# Nanobody mutations against an MmcB-related DNA repair protein

The target is a DNA repair protein MmcB-related protein from Pseudomonadota, possibly a single domain of it.

Target sequence: MPGQLLARGVCRHLASQGFAVIEEFTPERGKRVDVMALGPNGEIWVVECKSSRADFMTDGKWRGYLEWCDRYFWAVDQDFPTDLLPDGTGLIIADAYDAEVLRMAPEEKLPGSRRNALIRKFAAQAARRLQLLRDPDFGLTPY

Starting nanobody, numbered sequentially along the chain: QVQLQESGGGLVQPGGSLRLSCAASGTISSSFLDGWYRQAPGKERELVASILISGRIKYAESVEGRFTISRDNVKNTLYLQMNSLKPEDTAMYYCRDLKSNSWGQGTQVTVSS

Folding the sequences together gives this model.
């Protein structure tokens, strides 16, 4: 299943659980995660969507995202070979319309200053996207 | 731990019907019966029908309109109603529990005149 459809199912589920969710979140310049979810008590989950064995096996950068979340999850469909996925991470099974946490990720609490910075980045990126939906010409470039 | 037992297979003529059952036992809180798969001799195991996390149902193209999957969460049992059976439906049929990543031992379906 395409990663965008997995991300949609993940976001639907996590939003129903009280998370604020954003797709294609940029925690740092040049870096992007598939989903970031901000819980009502300030907890931060990162979810990376993998569509196939090849998609997972070519991802060499995922460990660098562990420092930007309290819990890290893989999101895959029901046909994904989950034995490939590292034990020290969470697992979400999704389709395009819903998801379920199959294995809860261990918690590695962020330092308070990094948490605050990520929450501000979340707010700024969400606000910019909302502004572009309301005023599509605001952010246009010739390219 | 989850254990799966398929039943309902057998020999049937083309155009006939069978109803497969898969009962889950053991640690039911760790159970999600999600699908039926089949394997014919010399072939890879293939999806027949599944119930997705969302509750949507997915069928293999070759069985859509002829087979119906259902699940009874009270009885912890997955069903496959197989109508208008064809010789190409001949295979060993397996159920899967998604959460435990468990398979049953299978039940043979043979469609022959």
């Amino acid at each position: 299943m395409p990663g965008q459809l997995l991300a949609r199912g993940v976001c639907r589920h996590l939003a129903s659980q009280g998370f604020a969710v954003i797709e294609e979140f940029t925690p740092e310049r040049g870096k992007r995660v598939d989903v970031m979810a901000l819980g009502p008590n300030g907890e931060i989950w990162v979810v990376e969507c993998k569509s196939s064995r090849a998609d997972f096996m070519t991802d060499g950068k995922w460990r660098g995202y562990l420092e930007w979340c309290d819990r890290y999850f893989w999101a895959v469909d029901q046909d994904f070979p989950t034995d490939l996925l590292p034990d020290g991470t969470g697992l979400i099974i999704a389709d395009a319309y819903d998801a379920e946490v199959l294995r809860m990720a261990p918690e590695e609490k962020l330092p308070g200053s990094r948490r605050n910075a990520l929450i501000r980045k979340f707010a700024a990126q969400a606000a910019r996207r909302l502004q572009l939906l309301r005023d599509p010409d605001f952010g246009l470039t010739p390219y | 731990q989850v254990q799966l037992q398929e039943s309902g297979g057998g020999l049937v003529q083309p155009g006939g019907s069978l109803r497969l059952s898969c009962a889950a036992s053991g640690t039911i809180s760790s159970s999600f019966l999600d699908g039926w798969y089949r394997q014919a001799p010399g072939k890879e195991r293939e999806l027949v029908a599944s119930i997705l996390i969302s509750g949507r149902i997915k069928y293999a193209e070759s069985v859509e309109g002829r087979f119906t999957i259902s699940r009874d969460n009270v009885k912890n049992t997955l069903y496959l109603q197989m109508n208008s059976l064809k010789p190409e439906d001949t295979a060993m049929y397996y159920c899967r529990d998604l959460k435990s990543n468990s398979w049953g031992q299978g039940t043979q379906v043979t469609v022959s005149s």

All structures and changes in binding described here are computed predictions, not measurements.

## Step 1: p.Phe32Tyr

Problem: The starting nanobody is the incumbent, the best design so far. What does p.Phe32Tyr in CDR1 do?

Solution: Predicted binding is essentially unchanged. Neither ring makes steady contact with the target, so the added hydroxyl apparently has no partner. The incumbent stays.

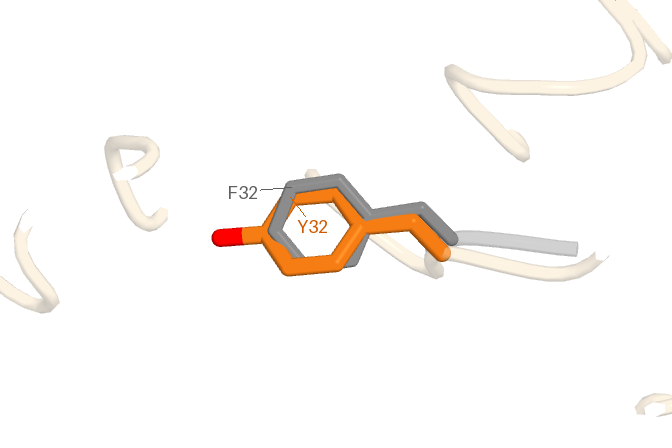
Close-up of p.Phe32Tyr with the old side chain gray and the new one orange; target residues, blue in close-ups, are too distant to be drawn here. Dashes in these pictures mark polar contacts in a single prediction; the text follows the consensus of the predictions, so the two can differ.

## Step 2: p.Asp34Lys/p.Ile53Asp/p.Leu98Ile

Problem: How does the incumbent respond to p.Asp34Lys/p.Ile53Asp/p.Leu98Ile, one mutation in each CDR?

Solution: Predicted binding is greatly reduced, and the variant cannot be placed reliably on the target. In the incumbent, Asp34 hydrogen-bonds to target Gln78, and Leu98 rests against that same residue. The nanobody's Ile53 forms backbone hydrogen bonds to target Gln78 and Asp95 and nestles among Ile93, Asp98, Ala99 and Glu100.

Reversing the charge at 34 could hurt, as could putting a carboxylate at 53 beside acidic target residues, but no single mutation can be blamed. All three are dropped.

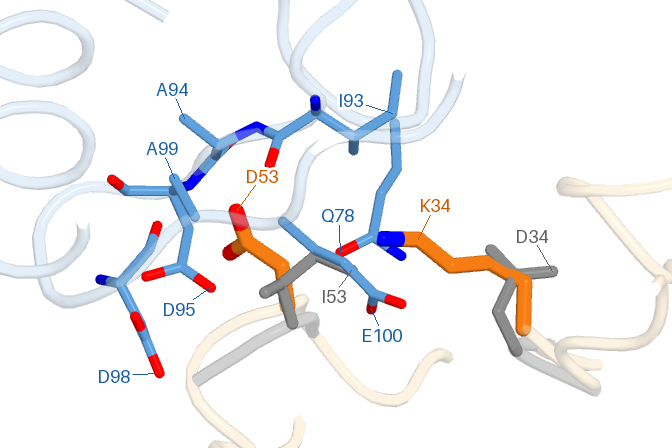
p.Asp34Lys/p.Ile53Asp laid onto the earlier pose, with target Gln78, Ile93, Asp95 and Glu100 among the residues drawn.

## Step 3: p.Ser54Ile

Problem: What follows when p.Ser54Ile puts a hydrophobic side chain into CDR2?

Solution: A large reduction in predicted binding follows, with no dependable pose. Ser54 hydrogen-bonds to target Asp95 through both backbone and side chain and lies against target Tyr97. Isoleucine cannot make the side-chain bond, which plausibly explains the loss. Serine stays.

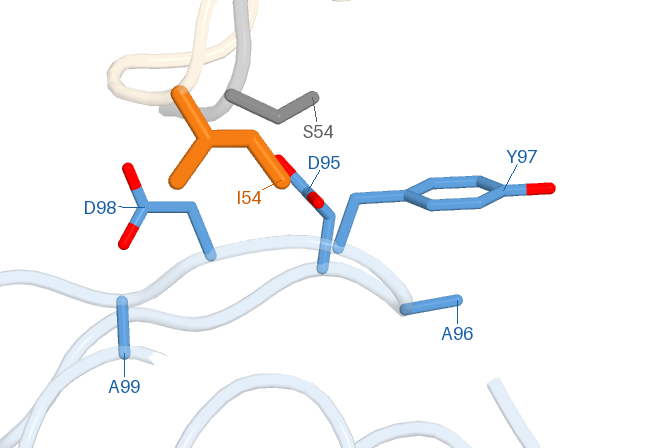
p.Ser54Ile laid onto the earlier pose, beside target residues Asp95 through Ala99.

## Step 4: p.Ile53Phe

Problem: How does p.Ile53Phe, an aliphatic-to-aromatic swap in CDR2, compare with the incumbent?

Solution: Predicted binding is sharply reduced, and the pose becomes uncertain. Phenylalanine is still hydrophobic, but its rigid ring may not fit where Ile53 sits between target Ile93 and Ala99. The mutation is discarded.

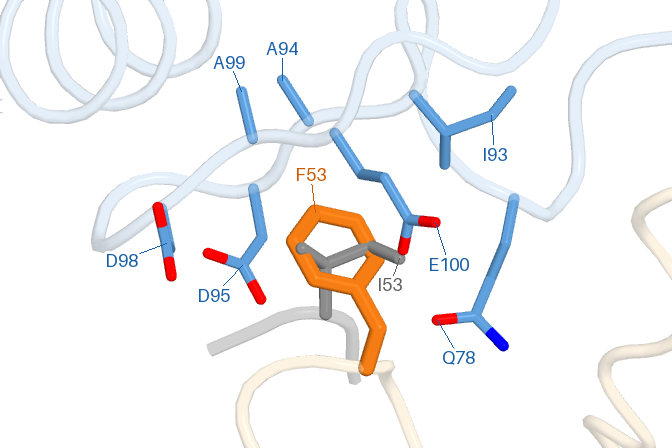
p.Ile53Phe with target Gln78, Ile93 to Asp95 and Asp98 to Glu100.

## Step 5: p.Ile53Leu/p.Ser54His/p.Ser100Thr

Problem: What is the effect of p.Ile53Leu/p.Ser54His/p.Ser100Thr, two mutations in CDR2 and one in CDR3?

Solution: Predicted binding is improved, and the nanobody shifts on the target. Leu53 now lies against target Ala94, Asp95 and Ala99, with a backbone hydrogen bond to Glu100 replacing those to Gln78 and Asp95. His54 gives up serine's bonds to target Asp95. Instead it hydrogen-bonds to target His13 and the Ala99 backbone, and both leans on Glu100 and bonds to it through its own backbone. Thr100 only grazes target Thr82 and Asp83, where serine had no steady contact.

Unmutated residues change partners too. The nanobody's Phe32 reaches target Glu100 and Leu102, and its Leu52 moves from target Asp95 to Ile93. Its Ile51 loses a backbone bond to target Gln78, and its Arg56 leaves target Tyr97.

The new CDR2 bonds may favor this pose, but the credit belongs to the three mutations together. This variant becomes the incumbent.

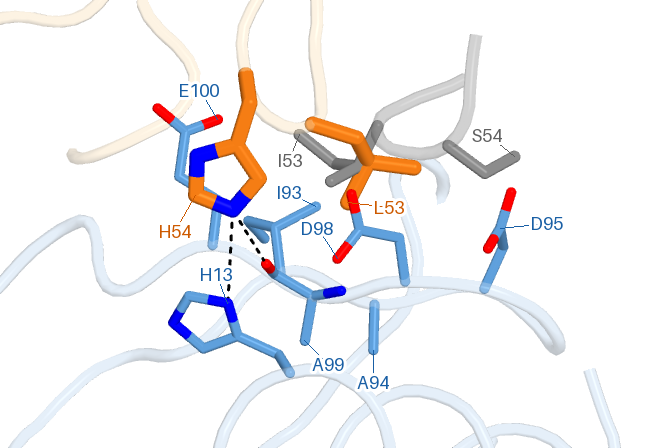
p.Ile53Leu/p.Ser54His with target His13, Ile93 to Asp95 and Asp98 to Glu100.

## Step 6: p.Leu53Ile

Problem: What happens when p.Leu53Ile restores the original residue at this CDR2 position?

Solution: Predicted binding is greatly reduced, leaving no trustworthy pose. Isoleucine serves in the starting design, so the preference depends on context. It branches at the beta carbon, next to the backbone, which may disturb the fit against target Ala94 and Ala99 or the backbone bond to Glu100 in the shifted pose. Leu53 is retained.

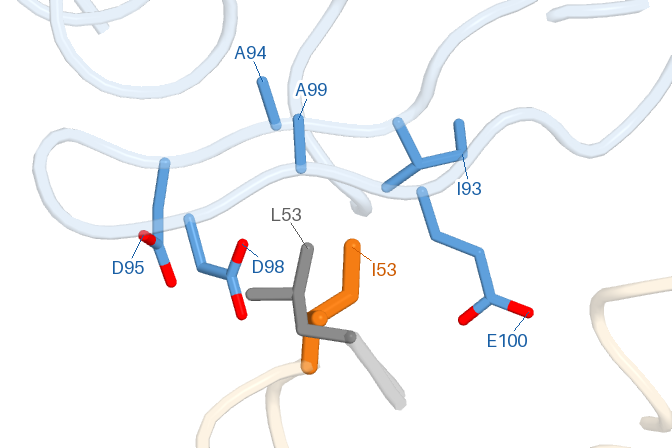
p.Leu53Ile near target Ile93 to Asp95 and Asp98 to Glu100.

## Step 7: p.Asn101Gly

Problem: What does removing a CDR3 side chain with p.Asn101Gly do?

Solution: The result is much reduced predicted binding and an unresolved pose. In the incumbent, Asn101 bonds to target Thr82 through its backbone, while its side chain touches and hydrogen-bonds to target Asp83. Glycine removes the amide and may loosen the loop as well. Asparagine stays.

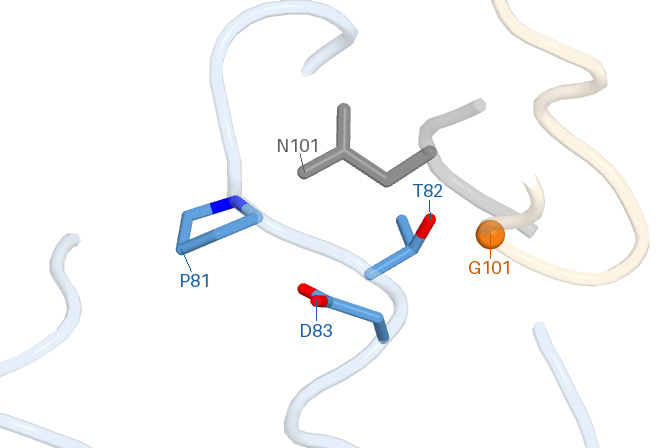
p.Asn101Gly beside target Pro81, Thr82 and Asp83.

## Step 8: p.Lys58His

Problem: How does the design fare with p.Lys58His in CDR2?

Solution: Predicted binding is strongly reduced, with no convincing placement on the target. Lys58 forms a salt bridge with target Asp79 in the starting design, but in the incumbent it only brushes Gln78. So light a contact does not explain the loss, although lysine's reach or positive charge may matter near this acidic surface. Lysine is kept.

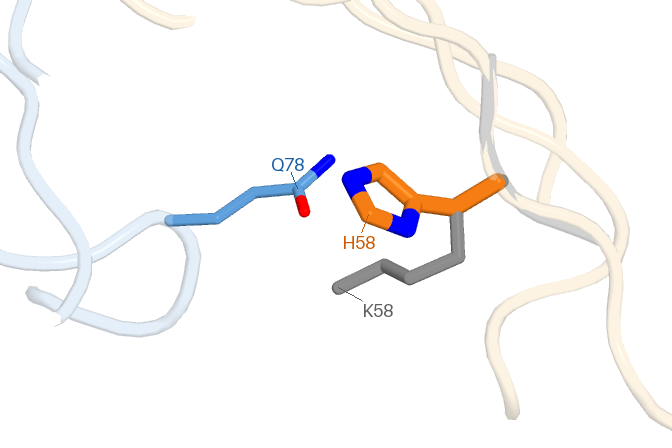
p.Lys58His laid onto the earlier pose, with target Gln78.

## Step 9: p.Leu53Tyr

Problem: What comes of p.Leu53Tyr, which puts a phenol ring in CDR2?

Solution: Predicted binding is far below the incumbent's, and no reliable pose emerges. Leucine's niche against target Ala94, Asp95 and Ala99 is probably too tight for an aromatic ring, echoing phenylalanine in the earlier pose. The incumbent stands.

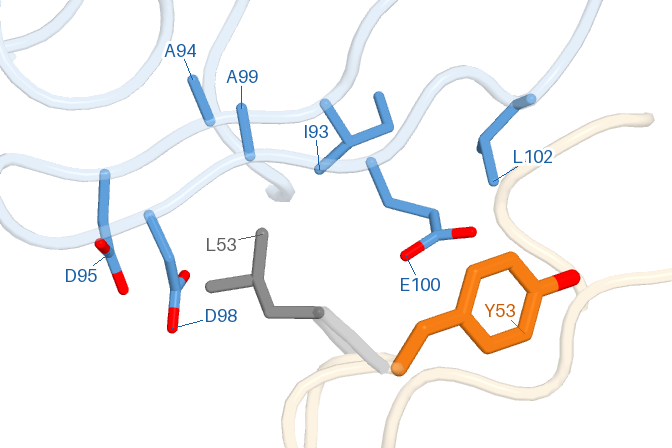
p.Leu53Tyr with target Ile93, Ala94, Asp95, Ala99 and Leu102 among the residues drawn.

## Step 10: p.Asn101Gln

Problem: How does p.Asn101Gln, which lengthens a CDR3 side chain by one carbon, affect the prediction?

Solution: It greatly reduces predicted binding and leaves the pose in doubt. Glutamine keeps the amide but may carry it past the spot where Asn101 bonds to target Asp83. Together with the glycine result, this suggests that both the polar group and its placement matter. Asn101 remains.

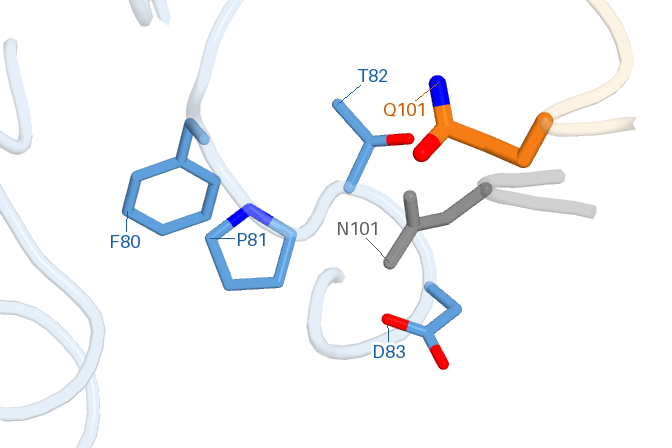
p.Asn101Gln beside target Phe80 through Asp83.

## Step 11: p.Asp34Asn

Problem: What is the outcome of p.Asp34Asn, which neutralizes a charge in CDR1?

Solution: Predicted binding is heavily reduced, and the complex is no longer modelled with confidence. Asp34 hydrogen-bonds to target Gln78. Asparagine is similar in size, but it trades an accepting oxygen for a donating NH2, so the contact may depend on a charged acceptor. That would also fit the lysine variant in step 2. Aspartate stays.

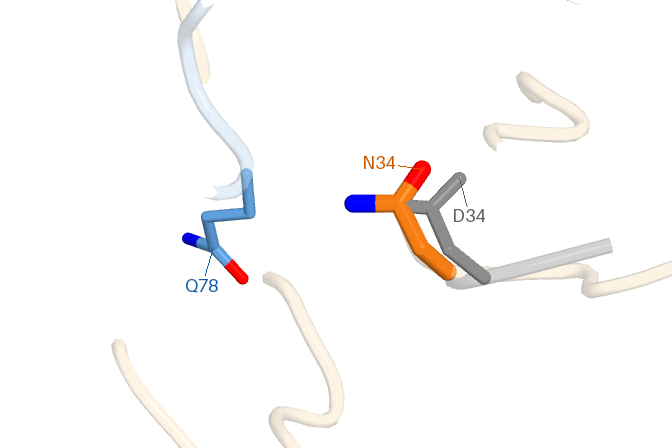
p.Asp34Asn with target Gln78.

## Step 12: p.Leu53Val

Problem: How does the smaller side chain of p.Leu53Val perform in CDR2?

Solution: Here predicted binding is greatly reduced, without a credible pose. Valine is beta-branched like isoleucine and shorter than leucine, so it may crowd the backbone while falling short of target Ala94 and Ala99. Exact shape seems to count for more than hydrophobicity alone. Leu53 is kept.

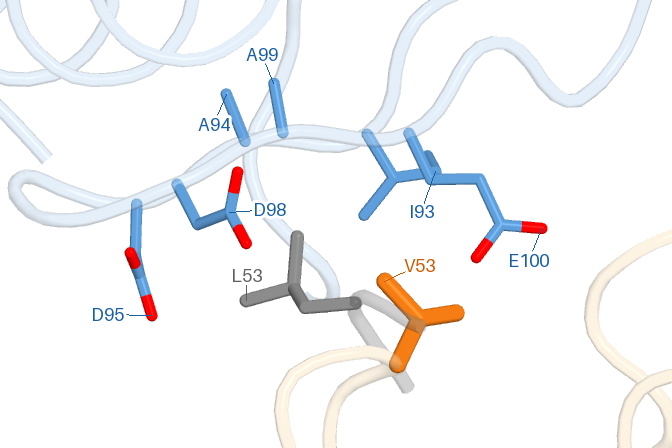
p.Leu53Val near target Ile93 to Asp95 and Asp98 to Glu100.

## Step 13: p.Phe32Tyr

Problem: What does p.Phe32Tyr in CDR1 do in the present incumbent?

Solution: This time predicted binding is improved. Since the shift in step 5, the nanobody's Phe32 has rested on target Glu100 and Leu102. Tyrosine keeps both contacts and adds a hydrogen bond to Glu100. The hydroxyl that had no partner in step 1 now has one, which probably explains the difference. Tyr32 joins the incumbent.

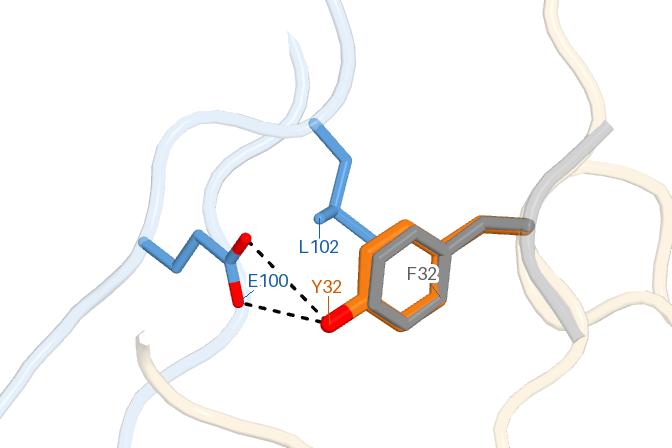
p.Phe32Tyr with target Glu100 and Leu102.

## Step 14: p.Leu98Ile

Problem: What is the effect of p.Leu98Ile in CDR3 when it is made alone?

Solution: The mutation improves predicted binding. Both residues form a backbone hydrogen bond to target Thr82 and touch target Ile93, but isoleucine trades contact with Leu102 for contact with Gln78. Its branching may suit that space better, though the contacts alone do not show why. Its presence in the step 2 variant, with other mutations and a different parent, is thus a poor guide to its own effect. Ile98 is carried forward.

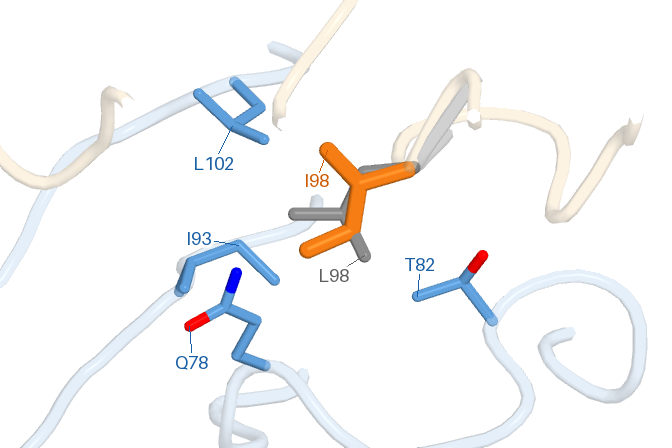
p.Leu98Ile with target Gln78, Thr82, Ile93 and Leu102.

## Step 15: p.Lys99Ile

Problem: What happens when p.Lys99Ile swaps a charged CDR3 residue for a hydrophobic one?

Solution: Improved binding is predicted. Lys99 lies against target Leu102 and hydrogen-bonds to its backbone. Isoleucine loses that bond, keeps its own backbone bond to target Thr82, and touches both Leu91 and Leu102. Meanwhile the nanobody's Tyr32 loses its hydrogen bond and packing with target Glu100. Covering two leucines with a nonpolar side chain apparently outweighs these losses, and this variant becomes the incumbent.

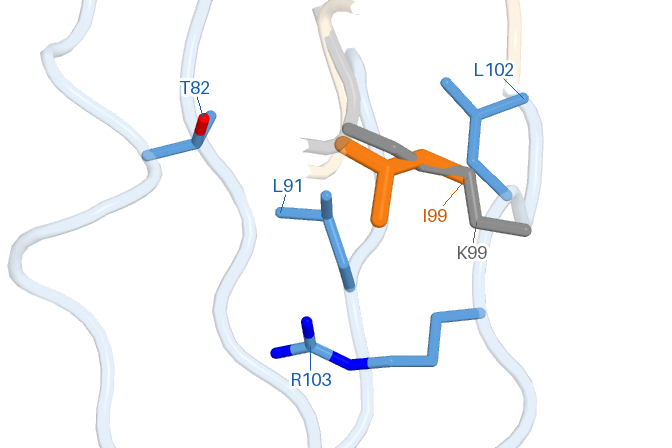
p.Lys99Ile with target Thr82, Leu91, Leu102 and Arg103.

## Step 16: p.His54Asn

Problem: How does p.His54Asn, exchanging one polar CDR2 residue for another, compare with the incumbent?

Solution: Predicted binding is greatly reduced, and no pose can be trusted. His54 links target His13 and the Ala99 backbone while resting on Glu100. Asparagine can hydrogen-bond too, but probably lacks the reach and ring surface to serve all these partners. Histidine is retained.

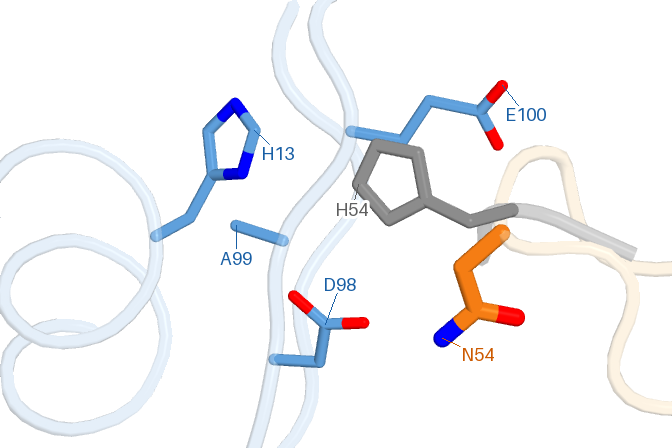
p.His54Asn laid onto the earlier pose, with target His13, Asp98, Ala99 and Glu100.

## The resulting design

The best design is the incumbent from step 15, carrying p.Phe32Tyr/p.Ile53Leu/p.Ser54His/p.Leu98Ile/p.Lys99Ile/p.Ser100Thr. Its predicted binding is greatly improved over the start, and its interface is modelled with confidence.

Final sequence: QVQLQESGGGLVQPGGSLRLSCAASGTISSSYLDGWYRQAPGKERELVASILLHGRIKYAESVEGRFTISRDNVKNTLYLQMNSLKPEDTAMYYCRDIITNSWGQGTQVTVSS

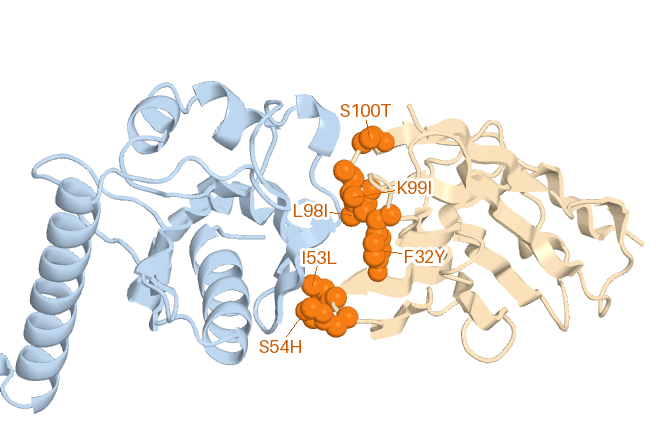
The final complex, with the target pale blue, the nanobody pale orange and side chains that differ from the start as orange spheres.

## What this target wants from a binder

The predictions favor nonpolar cover for the target's strand residues Leu91, Ile93 and Leu102, supplied by the nanobody's Leu52, Leu53, Ile98, Ile99 and Tyr32. In CDR2 they favor leucine at 53, fitted against target Ala94 and Ala99, and histidine at 54, reaching target His13, Ala99 and Glu100.

Precisely placed polar groups surround this patch. The nanobody's Asp34, Lys58 and Arg96 hydrogen-bond to target Gln78, and its Arg56 forms a salt bridge with target Asp95. The backbone at CDR3 positions 98, 99 and 101 bonds to target Thr82, while the Asn101 side chain engages target Asp83.

In this pose, the predictions argue against aromatic or beta-branched residues at nanobody position 53, asparagine at 34 or 54, histidine at 58, and glycine or glutamine at 101. They also favor revisiting mutations after a pose shifts, since the same side chain can meet different partners.